# Side-chain choices for a minibinder against a Spirochaetales DUF3168 protein

This site on a DUF3168 domain-containing protein from Spirochaetales mixes three kinds of chemistry: a nonpolar helix face, a glycine-rich loop that offers mostly backbone, and acidic side chains nearby. A binder has to cover the nonpolar surface while compensating for the water that it strips from the polar groups. Target and binder are modeled together as a complex, so every structure and binding outcome here is predicted rather than measured.

Target sequence: MSDNRDLYIEEGITNAVKILLTGRVNELLGESEFQIAPLEFSDRWSAAPAGVGAVAPVLRLSECERAEKERIVRLDAYSLTIRLVIPEGPDSERNAYAYGAVIGKALAEDPTLGGVVDRAVLTAKKYISPKTAFNGEGWEAVFTLRLTTEGMTV

Starting binder, 87 residues: SDEIEEKMDELLDWMKKQPRHVRKRRRALKNVYDRYIKGGGKKIDSQMIRVNLEIIKGNVRLPKRLRRVIKELMKLLKEAEEEEDSN

In silico complex, binder last:
């Protein structure tokens, strides 16, 4: 009973984040004065993004915490990471920062992800410089969302 | 468009009479649907409606009729999105 009710919410959350990233986030990226590659998903791959094409985010839903406010009300909390590998180039670092700002803005505009969750908050931004002077690599960015939803145990 | 509205109204009317957890999902669905209508049928809103419908279908005990209504709503919305992409 309770297991089946929650089985689809994780997929819903993941899909809602994908919609945010390919919808409003890409709109905001396109309005930027900078040339920032749009975000795009492929069912088949976790491939590194093409330099001129798009950036393919990797999403990982990594935890669910449960808190009970009242006997009949539970609060589920999820942590979702969005990992981007930004194309190599002179603007790679600036573009990493831009993705973070734009994702934050898009989320602030729709903090329930179309009602899929009760609250979604960007709680962490991590920017990782390329490790090799070889320079076949661009910057990496990892953004952590905390998502909460209320459910009924019975 | 008229068919989408008719089926959405049927679903929302049924959900209105259900327990709290279903009515919460009804409010979410109605809000994104209203945004979809006000915005002229934008693809991003249609996609978010479909996510809400999937959650309802997987997490709410529904009569057979309403499960079919949801499936047909998702099909109609997907078709409208594809027609918009073709223009």
């Amino acid at each position: 009973m309770s297991d089946n009710r929650d089985l689809y919410i994780e997929e819903g959350i993941t899909n809602a984040v994908k919609i945010l990233l390919t919808g409003r986030v890409n709109e905001l990226l396109g309005e930027s004065e900078f040339q920032i590659a749009p975000l795009e998903f492929s069912d088949r791959w976790s491939a590194a993004p093409a330099g001129v094409g798009a950036v393919a985010p990797v999403l990982r839903l990594s935890e669910c915490e449960r808190a009970e406010k009242e006997r009949i009300v539970r609060l589920d909390a999820y942590s979702l990471t969005i990992r981007l590998v930004i194309p190599e180039g002179p603007d790679s670092e600036r573009n990493a920062y831009a993705y973070g700002a734009v994702i934050g803005k898009a989320l602030a505009e729709d903090p329930t992800l179309g009602g899929v969750v009760d609250r979604a908050v960007l709680t962490a931004k991590k920017y990782i410089s390329p490790k090799t002077a070889f320079n076949g690599e661009g910057w990496e960015a990892v953004f952590t969302l905390r998502l909460t939803t209320e459910g009924m145990t019975v | 468009s008229d068919e989408i509205e008719e089926k959405m109204d049927e679903l929302l009317d049924w959900m209105k009479k259900q327990p709290r957890h279903v009515r919460k999902r009804r409010r979410a669905l109605k809000n994104v649907y209203d945004r979809y209508i006000k915005g002229g049928g934008k693809k991003i809103d249609s996609q978010m409606i479909r996510v809400n419908l999937e959650i309802i279908k997987g997490n709410v005990r529904l009569p057979k009729r309403l499960r079919r209504v949801i499936k047909e709503l998702m099909k109609l919305l997907k078709e409208a999105e594809e027609e918009e992409d073709s223009n």

In the starting design, binder helix 3 lies against target Gly12, Ala16 and Ile19, while helix 2 forms salt bridges to target Asp110, Asp118 and Glu150. Both helices reach the target loop running from Leu113 to Val116. Each variant changes the binder and is compared with its parent, the best design so far.

## p.Met74Glu

Met74, in binder helix 4, has no consistent contact with the target. Replacing it with glutamate is predicted to be harmless. Glu74 finds no partner either, which probably explains why the added charge matters so little. The parent keeps methionine.

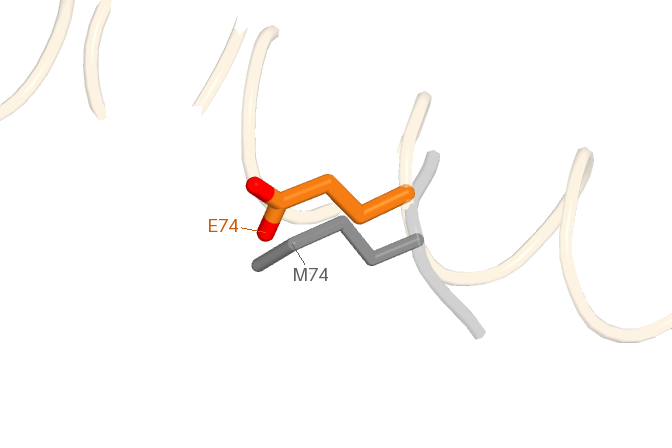
The p.Met74Glu change, with the old side chain gray and the new one orange; target residues are blue in close-ups, but none is near enough to appear here. Here and below, any dashes link polar atoms that lie close in one sampled model; the text follows the consensus of the predictions, so the two can differ.

## p.His21Tyr

This change puts tyrosine in helix 2, where His21 makes no lasting contact with the target. The variant is predicted to bind better and becomes the parent.

Tyr21 lies against target Glu150, Gly151 and Met152. Elsewhere, binder Arg25 gains a hydrogen bond to target Thr149, and binder Val51 meets target Val116. The larger, less polar ring probably extends the interface over surface that histidine leaves uncovered.

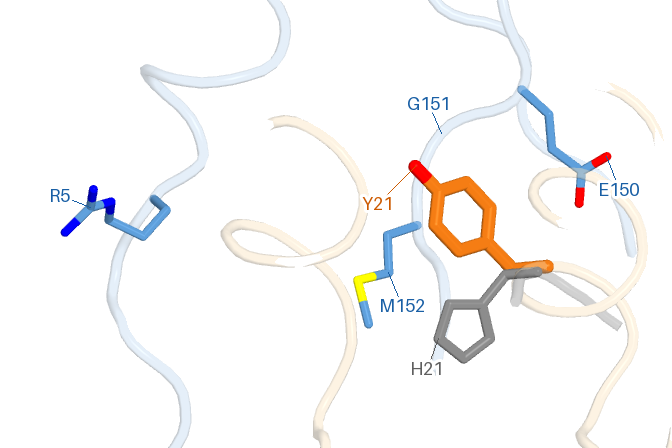
The p.His21Tyr change with target Arg5, Glu150, Gly151 and Met152.

## p.Asn52Met

Asn52, in helix 3, hydrogen-bonds to the backbone of target Gly114. With methionine in its place, the predicted effect is strongly negative, and the change is dropped.

The variant cannot be placed reliably on the target, so its contacts are unknown. Methionine lacks a side-chain hydrogen-bond donor, and a plausible cost is that the target's loop backbone loses its polar partner.

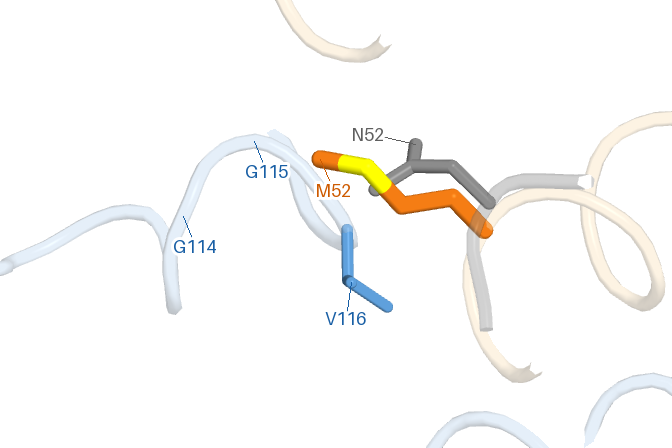
The p.Asn52Met change beside target Gly114, Gly115 and Val116.

## p.Lys78Glu

Glutamate reverses the charge of Lys78, a helix 4 residue with no regular target partner in this parent. Predicted binding is about the same. Glu78 also stays out of steady contact, so the target presumably feels little of the reversal. Lysine stays.

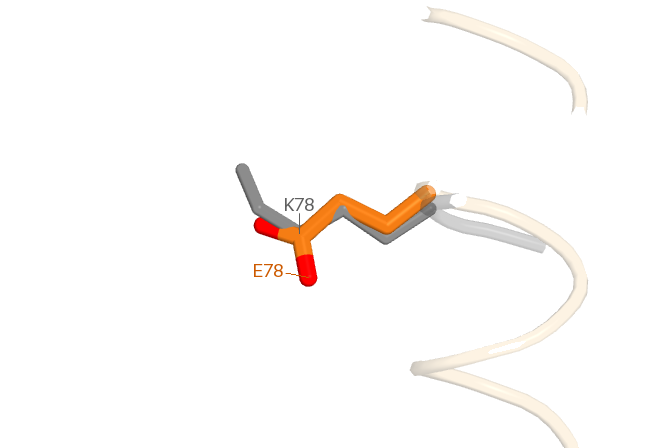
The p.Lys78Glu change, with no target residue close enough to show.

## p.Asn59Leu

Asn59 of helix 3, here changed to leucine, only grazes target Arg5, Tyr8, Ile9 and Met152. The predicted effect is neutral, and the parent stands. Leu59 brushes Arg5 alone, which suggests that neither side chain is buried enough for its polarity to matter much.

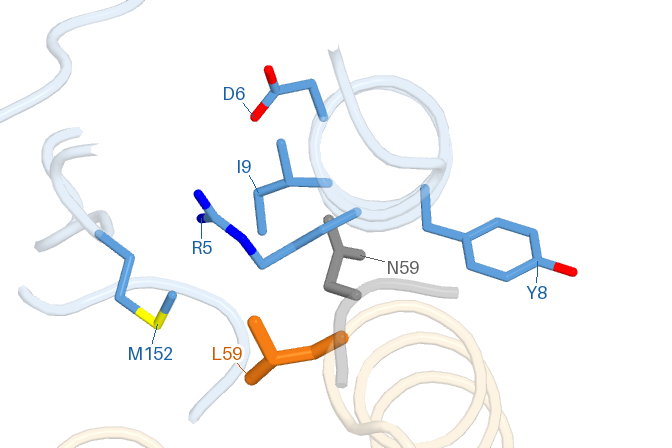
The p.Asn59Leu change among target Arg5, Asp6, Tyr8, Ile9 and Met152.

## p.Arg25Ile and p.Asn52Leu

Two polar residues become aliphatic. Arg25 of helix 2 hydrogen-bonds to target Thr149 and the backbone of Gly115 and Val116, while binder Asn52 bonds to the backbone of target Gly114. Together the changes are predicted to diminish binding greatly, and neither is kept.

Ile25 has no stable contact, and Leu52 merely skims target Gly114 and Val116. The salt bridge from binder Arg35 to target Asp110 also goes, as does the packing of binder Lys24 on target Glu150 and binder Val51 on target Val116. Losing the hydrogen bonds to the loop probably loosens the wider interface, though the cost cannot be divided between the changes.

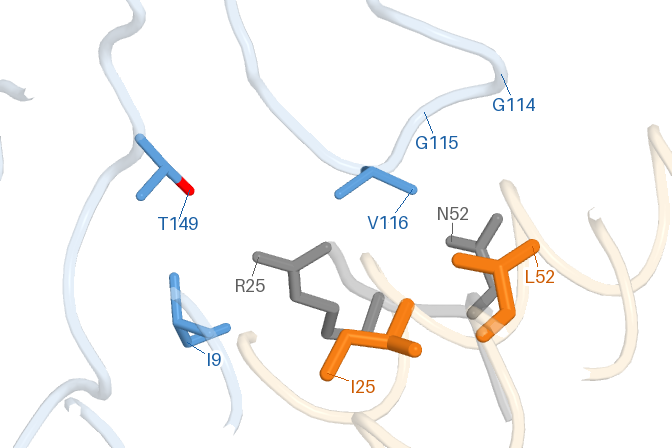
The p.Arg25Ile and p.Asn52Leu changes with target Ile9, Gly114, Gly115, Val116 and Thr149.

## p.Met48Phe

Met48, in helix 3, rests on a nonpolar patch formed by target Ala16, Ile19, Leu113 and Gly114. Phenylalanine here is predicted to boost binding and is carried forward with Tyr21.

Phe48 touches the same residues, while binder Ile55 loses contact with target Val116, so the pattern of contacts does not explain the gain. A rigid ring may fill the patch more fully and give up less freedom on binding than flexible methionine.

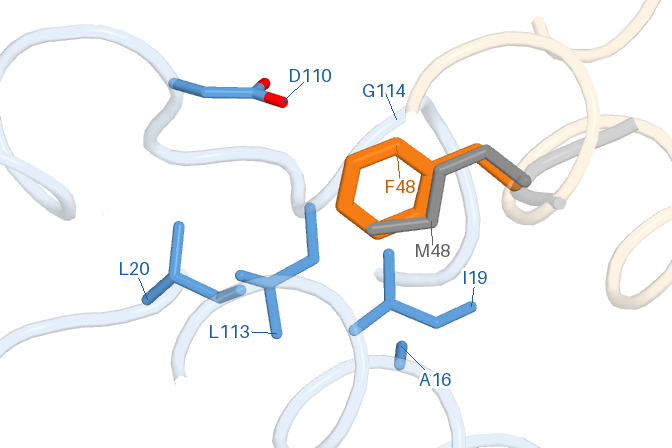
The p.Met48Phe change with target Ala16, Ile19, Leu20, Asp110, Leu113 and Gly114.

## p.Tyr21Leu and p.Gly58Asp

Leucine replaces Tyr21, which now covers target Gly151 and Met152, and aspartate replaces Gly58 of helix 3, which lightly contacts target Asp6 and Leu7. The variant is predicted to bind about as well as the parent and is not adopted.

Leu21 sits against target Glu150 and Met152, Asp58 meets target Tyr8, and binder Ile55 parts from target Gly12. Leucine may supply much of the ring's packing, although opposing effects of the two changes could also cancel.

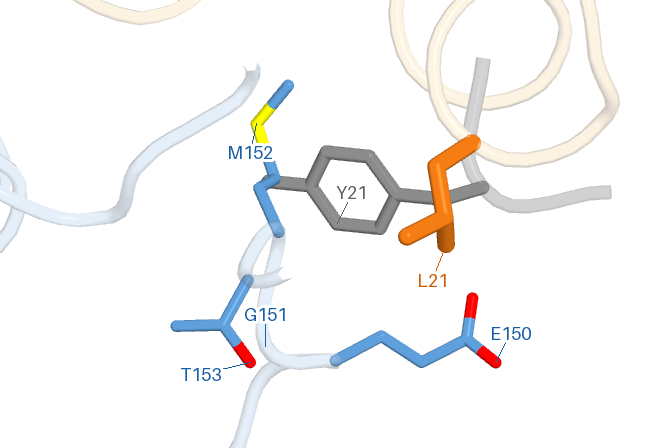
The p.Tyr21Leu change with target Glu150, Gly151, Met152 and Thr153.

## p.Arg50Leu

Arg50 belongs to helix 3 but has no persistent target contact in this parent. A change to leucine makes no appreciable difference to predicted binding. Leu50 is likewise unengaged, so its nonpolar surface apparently goes unused. Arginine remains.

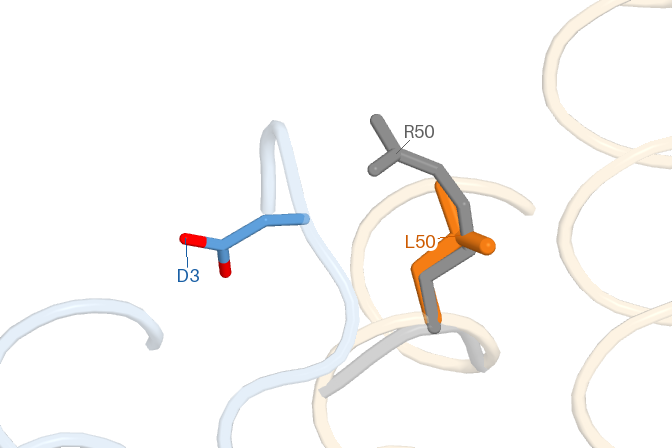
The p.Arg50Leu change near target Asp3.

## p.Glu54Asp

Glu54, in helix 3, leans on target Leu7, and aspartate keeps its charge on a shorter side chain. The change is predicted to be harmless, with no gain to carry forward. Asp54 no longer touches the target consistently, suggesting that the glutamate's contact contributes little.

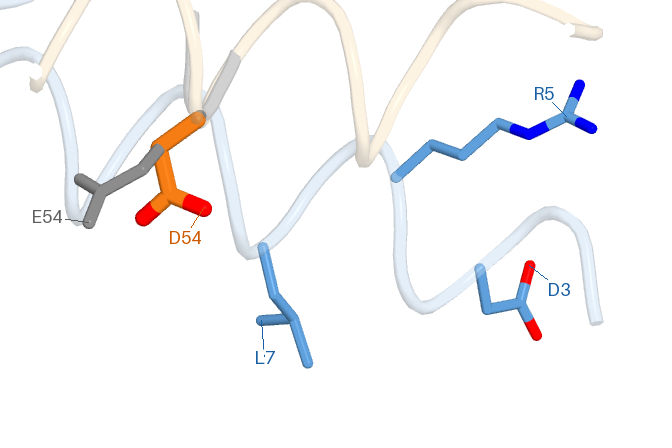
The p.Glu54Asp change with target Asp3, Arg5 and Leu7.

## p.Gln47Leu

Leucine takes the place of Gln47, a helix 3 residue lying against target Ile19. Predicted binding is essentially unchanged, so glutamine stays. Leu47 keeps that contact and also reaches the target's Ala47, but this packing may be too exposed to add much.

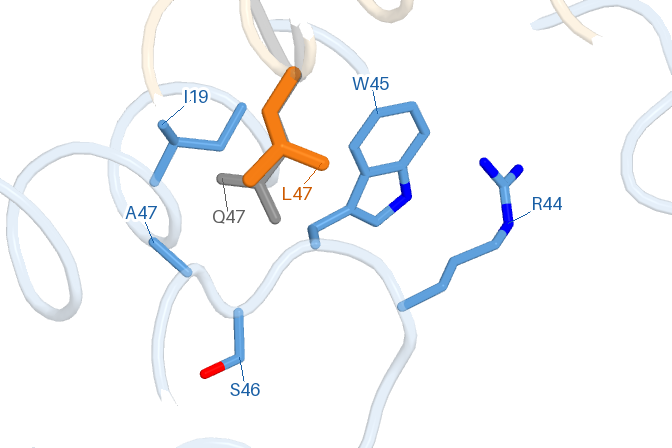
The p.Gln47Leu change with target Ile19, Arg44, Trp45, Ser46 and Ala47.

## p.Asn52Trp

This variant exchanges Asn52, the hydrogen-bond partner of the target's Gly114 backbone, for tryptophan. It is predicted to bind far worse and is discarded.

Trp52 bonds to the backbone of target Gly115 instead and presses against Gly115 and Val116. Binder Lys24 gains a salt bridge to target Glu150, but binder Arg25 loses its bond to the target's Val116 backbone, and binder Tyr21 leaves target Gly151. The bulky indole probably disturbs the fit around the loop, and its new hydrogen bond does not appear to replace the one to Gly114.

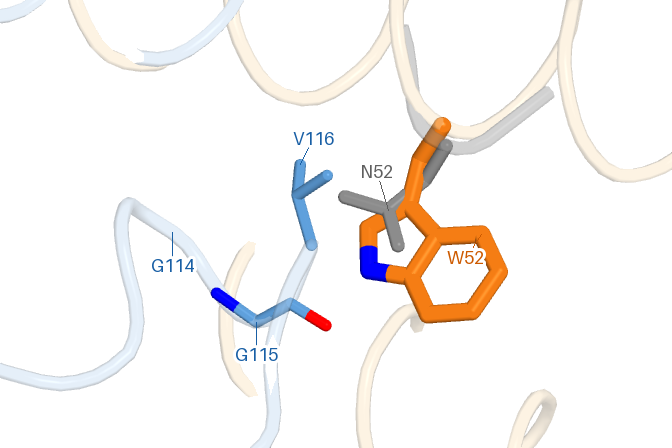
The p.Asn52Trp change beside target Gly114, Gly115 and Val116.

## p.Arg67Gly

Arg67 of helix 4 forms a salt bridge with target Asp6, and glycine removes its side chain altogether. The predicted effect is neutral, leaving the parent in place. Gly67 has no steady target contact. The bridge may be worth little because exposed charges are already well satisfied by water.

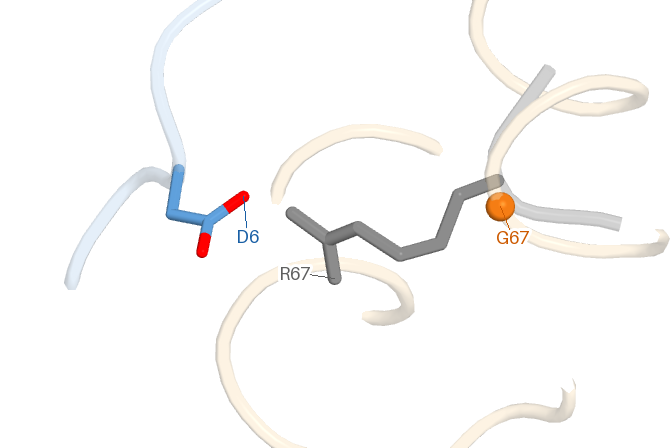
The p.Arg67Gly change near target Asp6.

## p.Asn52Gln and p.Glu54Ala

In helix 3, Asn52, bonded to the backbone of target Gly114, lengthens to glutamine, and Glu54, resting on target Leu7, shrinks to alanine. The pair is predicted to be helpful, and both changes enter the parent.

Gln52 preserves the Gly114 hydrogen bond and adds packing against target Gly115 and Val116. Ala54 still touches target Leu7, and their backbones now share a hydrogen bond. Binder Lys57 gains contact with target Asp6, while binder Ile44 loses target Gly23. Glutamine may cover more loop while retaining the amide, and alanine may let the backbones approach, but neither change is tested alone.

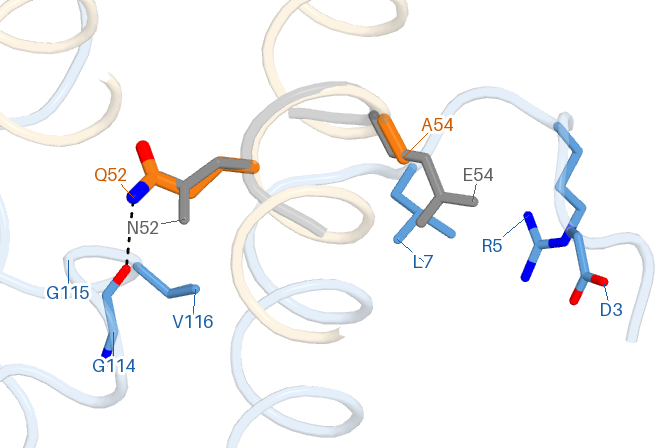
The p.Asn52Gln and p.Glu54Ala changes with target Asp3, Arg5, Leu7, Gly114, Gly115 and Val116.

## p.Arg20Gly and p.Phe48Asp

Arg20 of helix 2, which lies against target Glu150 in a salt bridge, becomes glycine. Phe48, which covers target Ala16, Ile19, Leu113 and Gly114, becomes aspartate. This combination is predicted to be very harmful and is not kept.

No trustworthy bound arrangement emerges. Burying a carboxylate on a nonpolar patch is probably costly, while glycine removes an ion pair and may weaken the helix. Either change, or both, could be responsible.

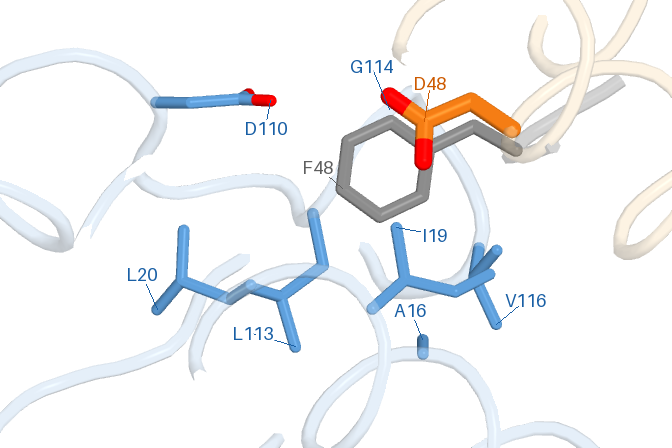
The p.Phe48Asp change, with the variant laid onto the parent's pose, among target Ala16, Ile19, Leu20, Asp110, Leu113, Gly114 and Val116.

## p.Lys78Arg

In the current parent, Lys78 touches target Asp3 and forms a salt bridge with it. Arginine is predicted to leave binding much as it is, and lysine is retained. Arg78 makes the same interactions, and binder Tyr21 picks up target Glu150. The two cations appear interchangeable here.

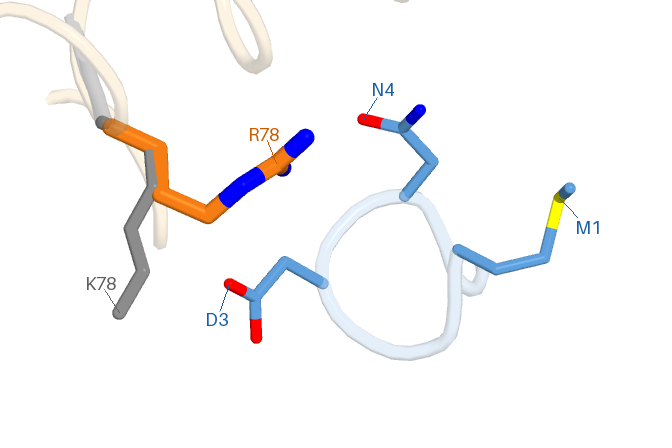
The p.Lys78Arg change with target Met1, Asp3 and Asn4.

## p.Lys78Leu

Leucine removes the charge through which Lys78 pairs with target Asp3. The predicted effect is negligible, and the parent stands. Leu78 still touches Asp3 without a salt bridge, which suggests that this ion pair adds little.

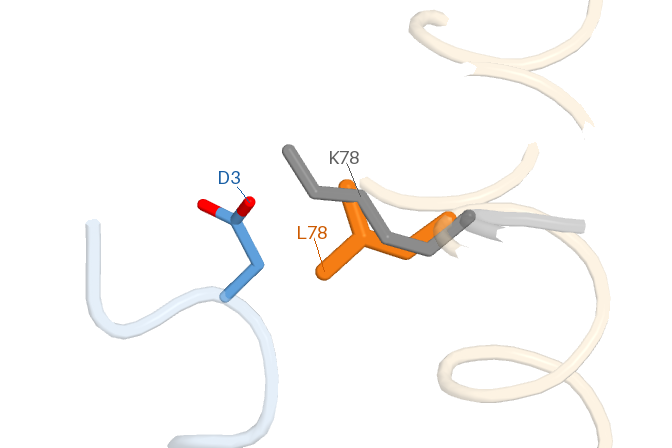
The p.Lys78Leu change beside target Asp3.

## The design with p.His21Tyr, p.Met48Phe, p.Asn52Gln and p.Glu54Ala

The best design overall combines these four changes. It is predicted to bind far better than the starting design, and its interface is modeled with confidence.

Final sequence: SDEIEEKMDELLDWMKKQPRYVRKRRRALKNVYDRYIKGGGKKIDSQFIRVQLAIIKGNVRLPKRLRRVIKELMKLLKEAEEEEDSN

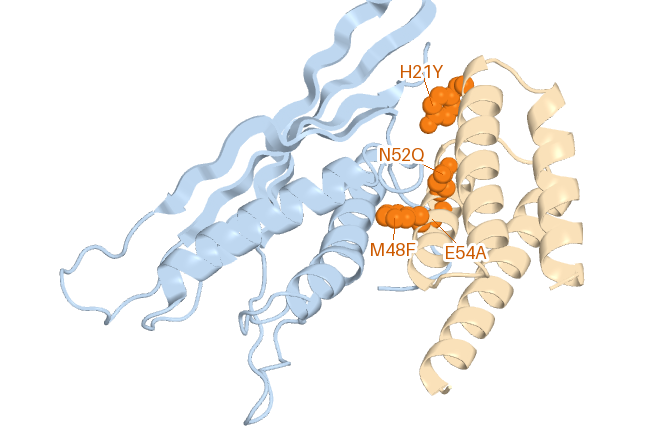
The whole final complex, with the target pale blue, the binder pale orange and the side chains that differ from the start as orange spheres.

## What this target wants from a binder

The predictions favor nonpolar packing from binder helix 3 beside hydrogen bonds to the target's glycine-rich loop. Position 48 suits a large hydrophobic residue, with phenylalanine preferred to methionine, and binder Ile44, Val51 and Ile55 extend that face. Position 52 suits an amide that reaches the backbone of target Gly114. The best design uses glutamine there, together with alanine at position 54 against target Leu7.

On helix 2, the models favor tyrosine over histidine at position 21, against target Gly151 and Met152, and leucine may also serve. The best design retains binder Arg25 on the loop backbone and pairs binder Arg20, Lys24 and Arg35 with target Glu150, Asp118 and Asp110, respectively, although none of these cations is tested alone.

The predictions argue against methionine or tryptophan at position 52, against making positions 25 and 52 both aliphatic, and against combining aspartate at 48 with glycine at 20. The changes tried at binder positions 47, 50, 59, 67, 74 and 78 have little predicted effect, even when they remove a salt bridge to the target's N-terminal segment.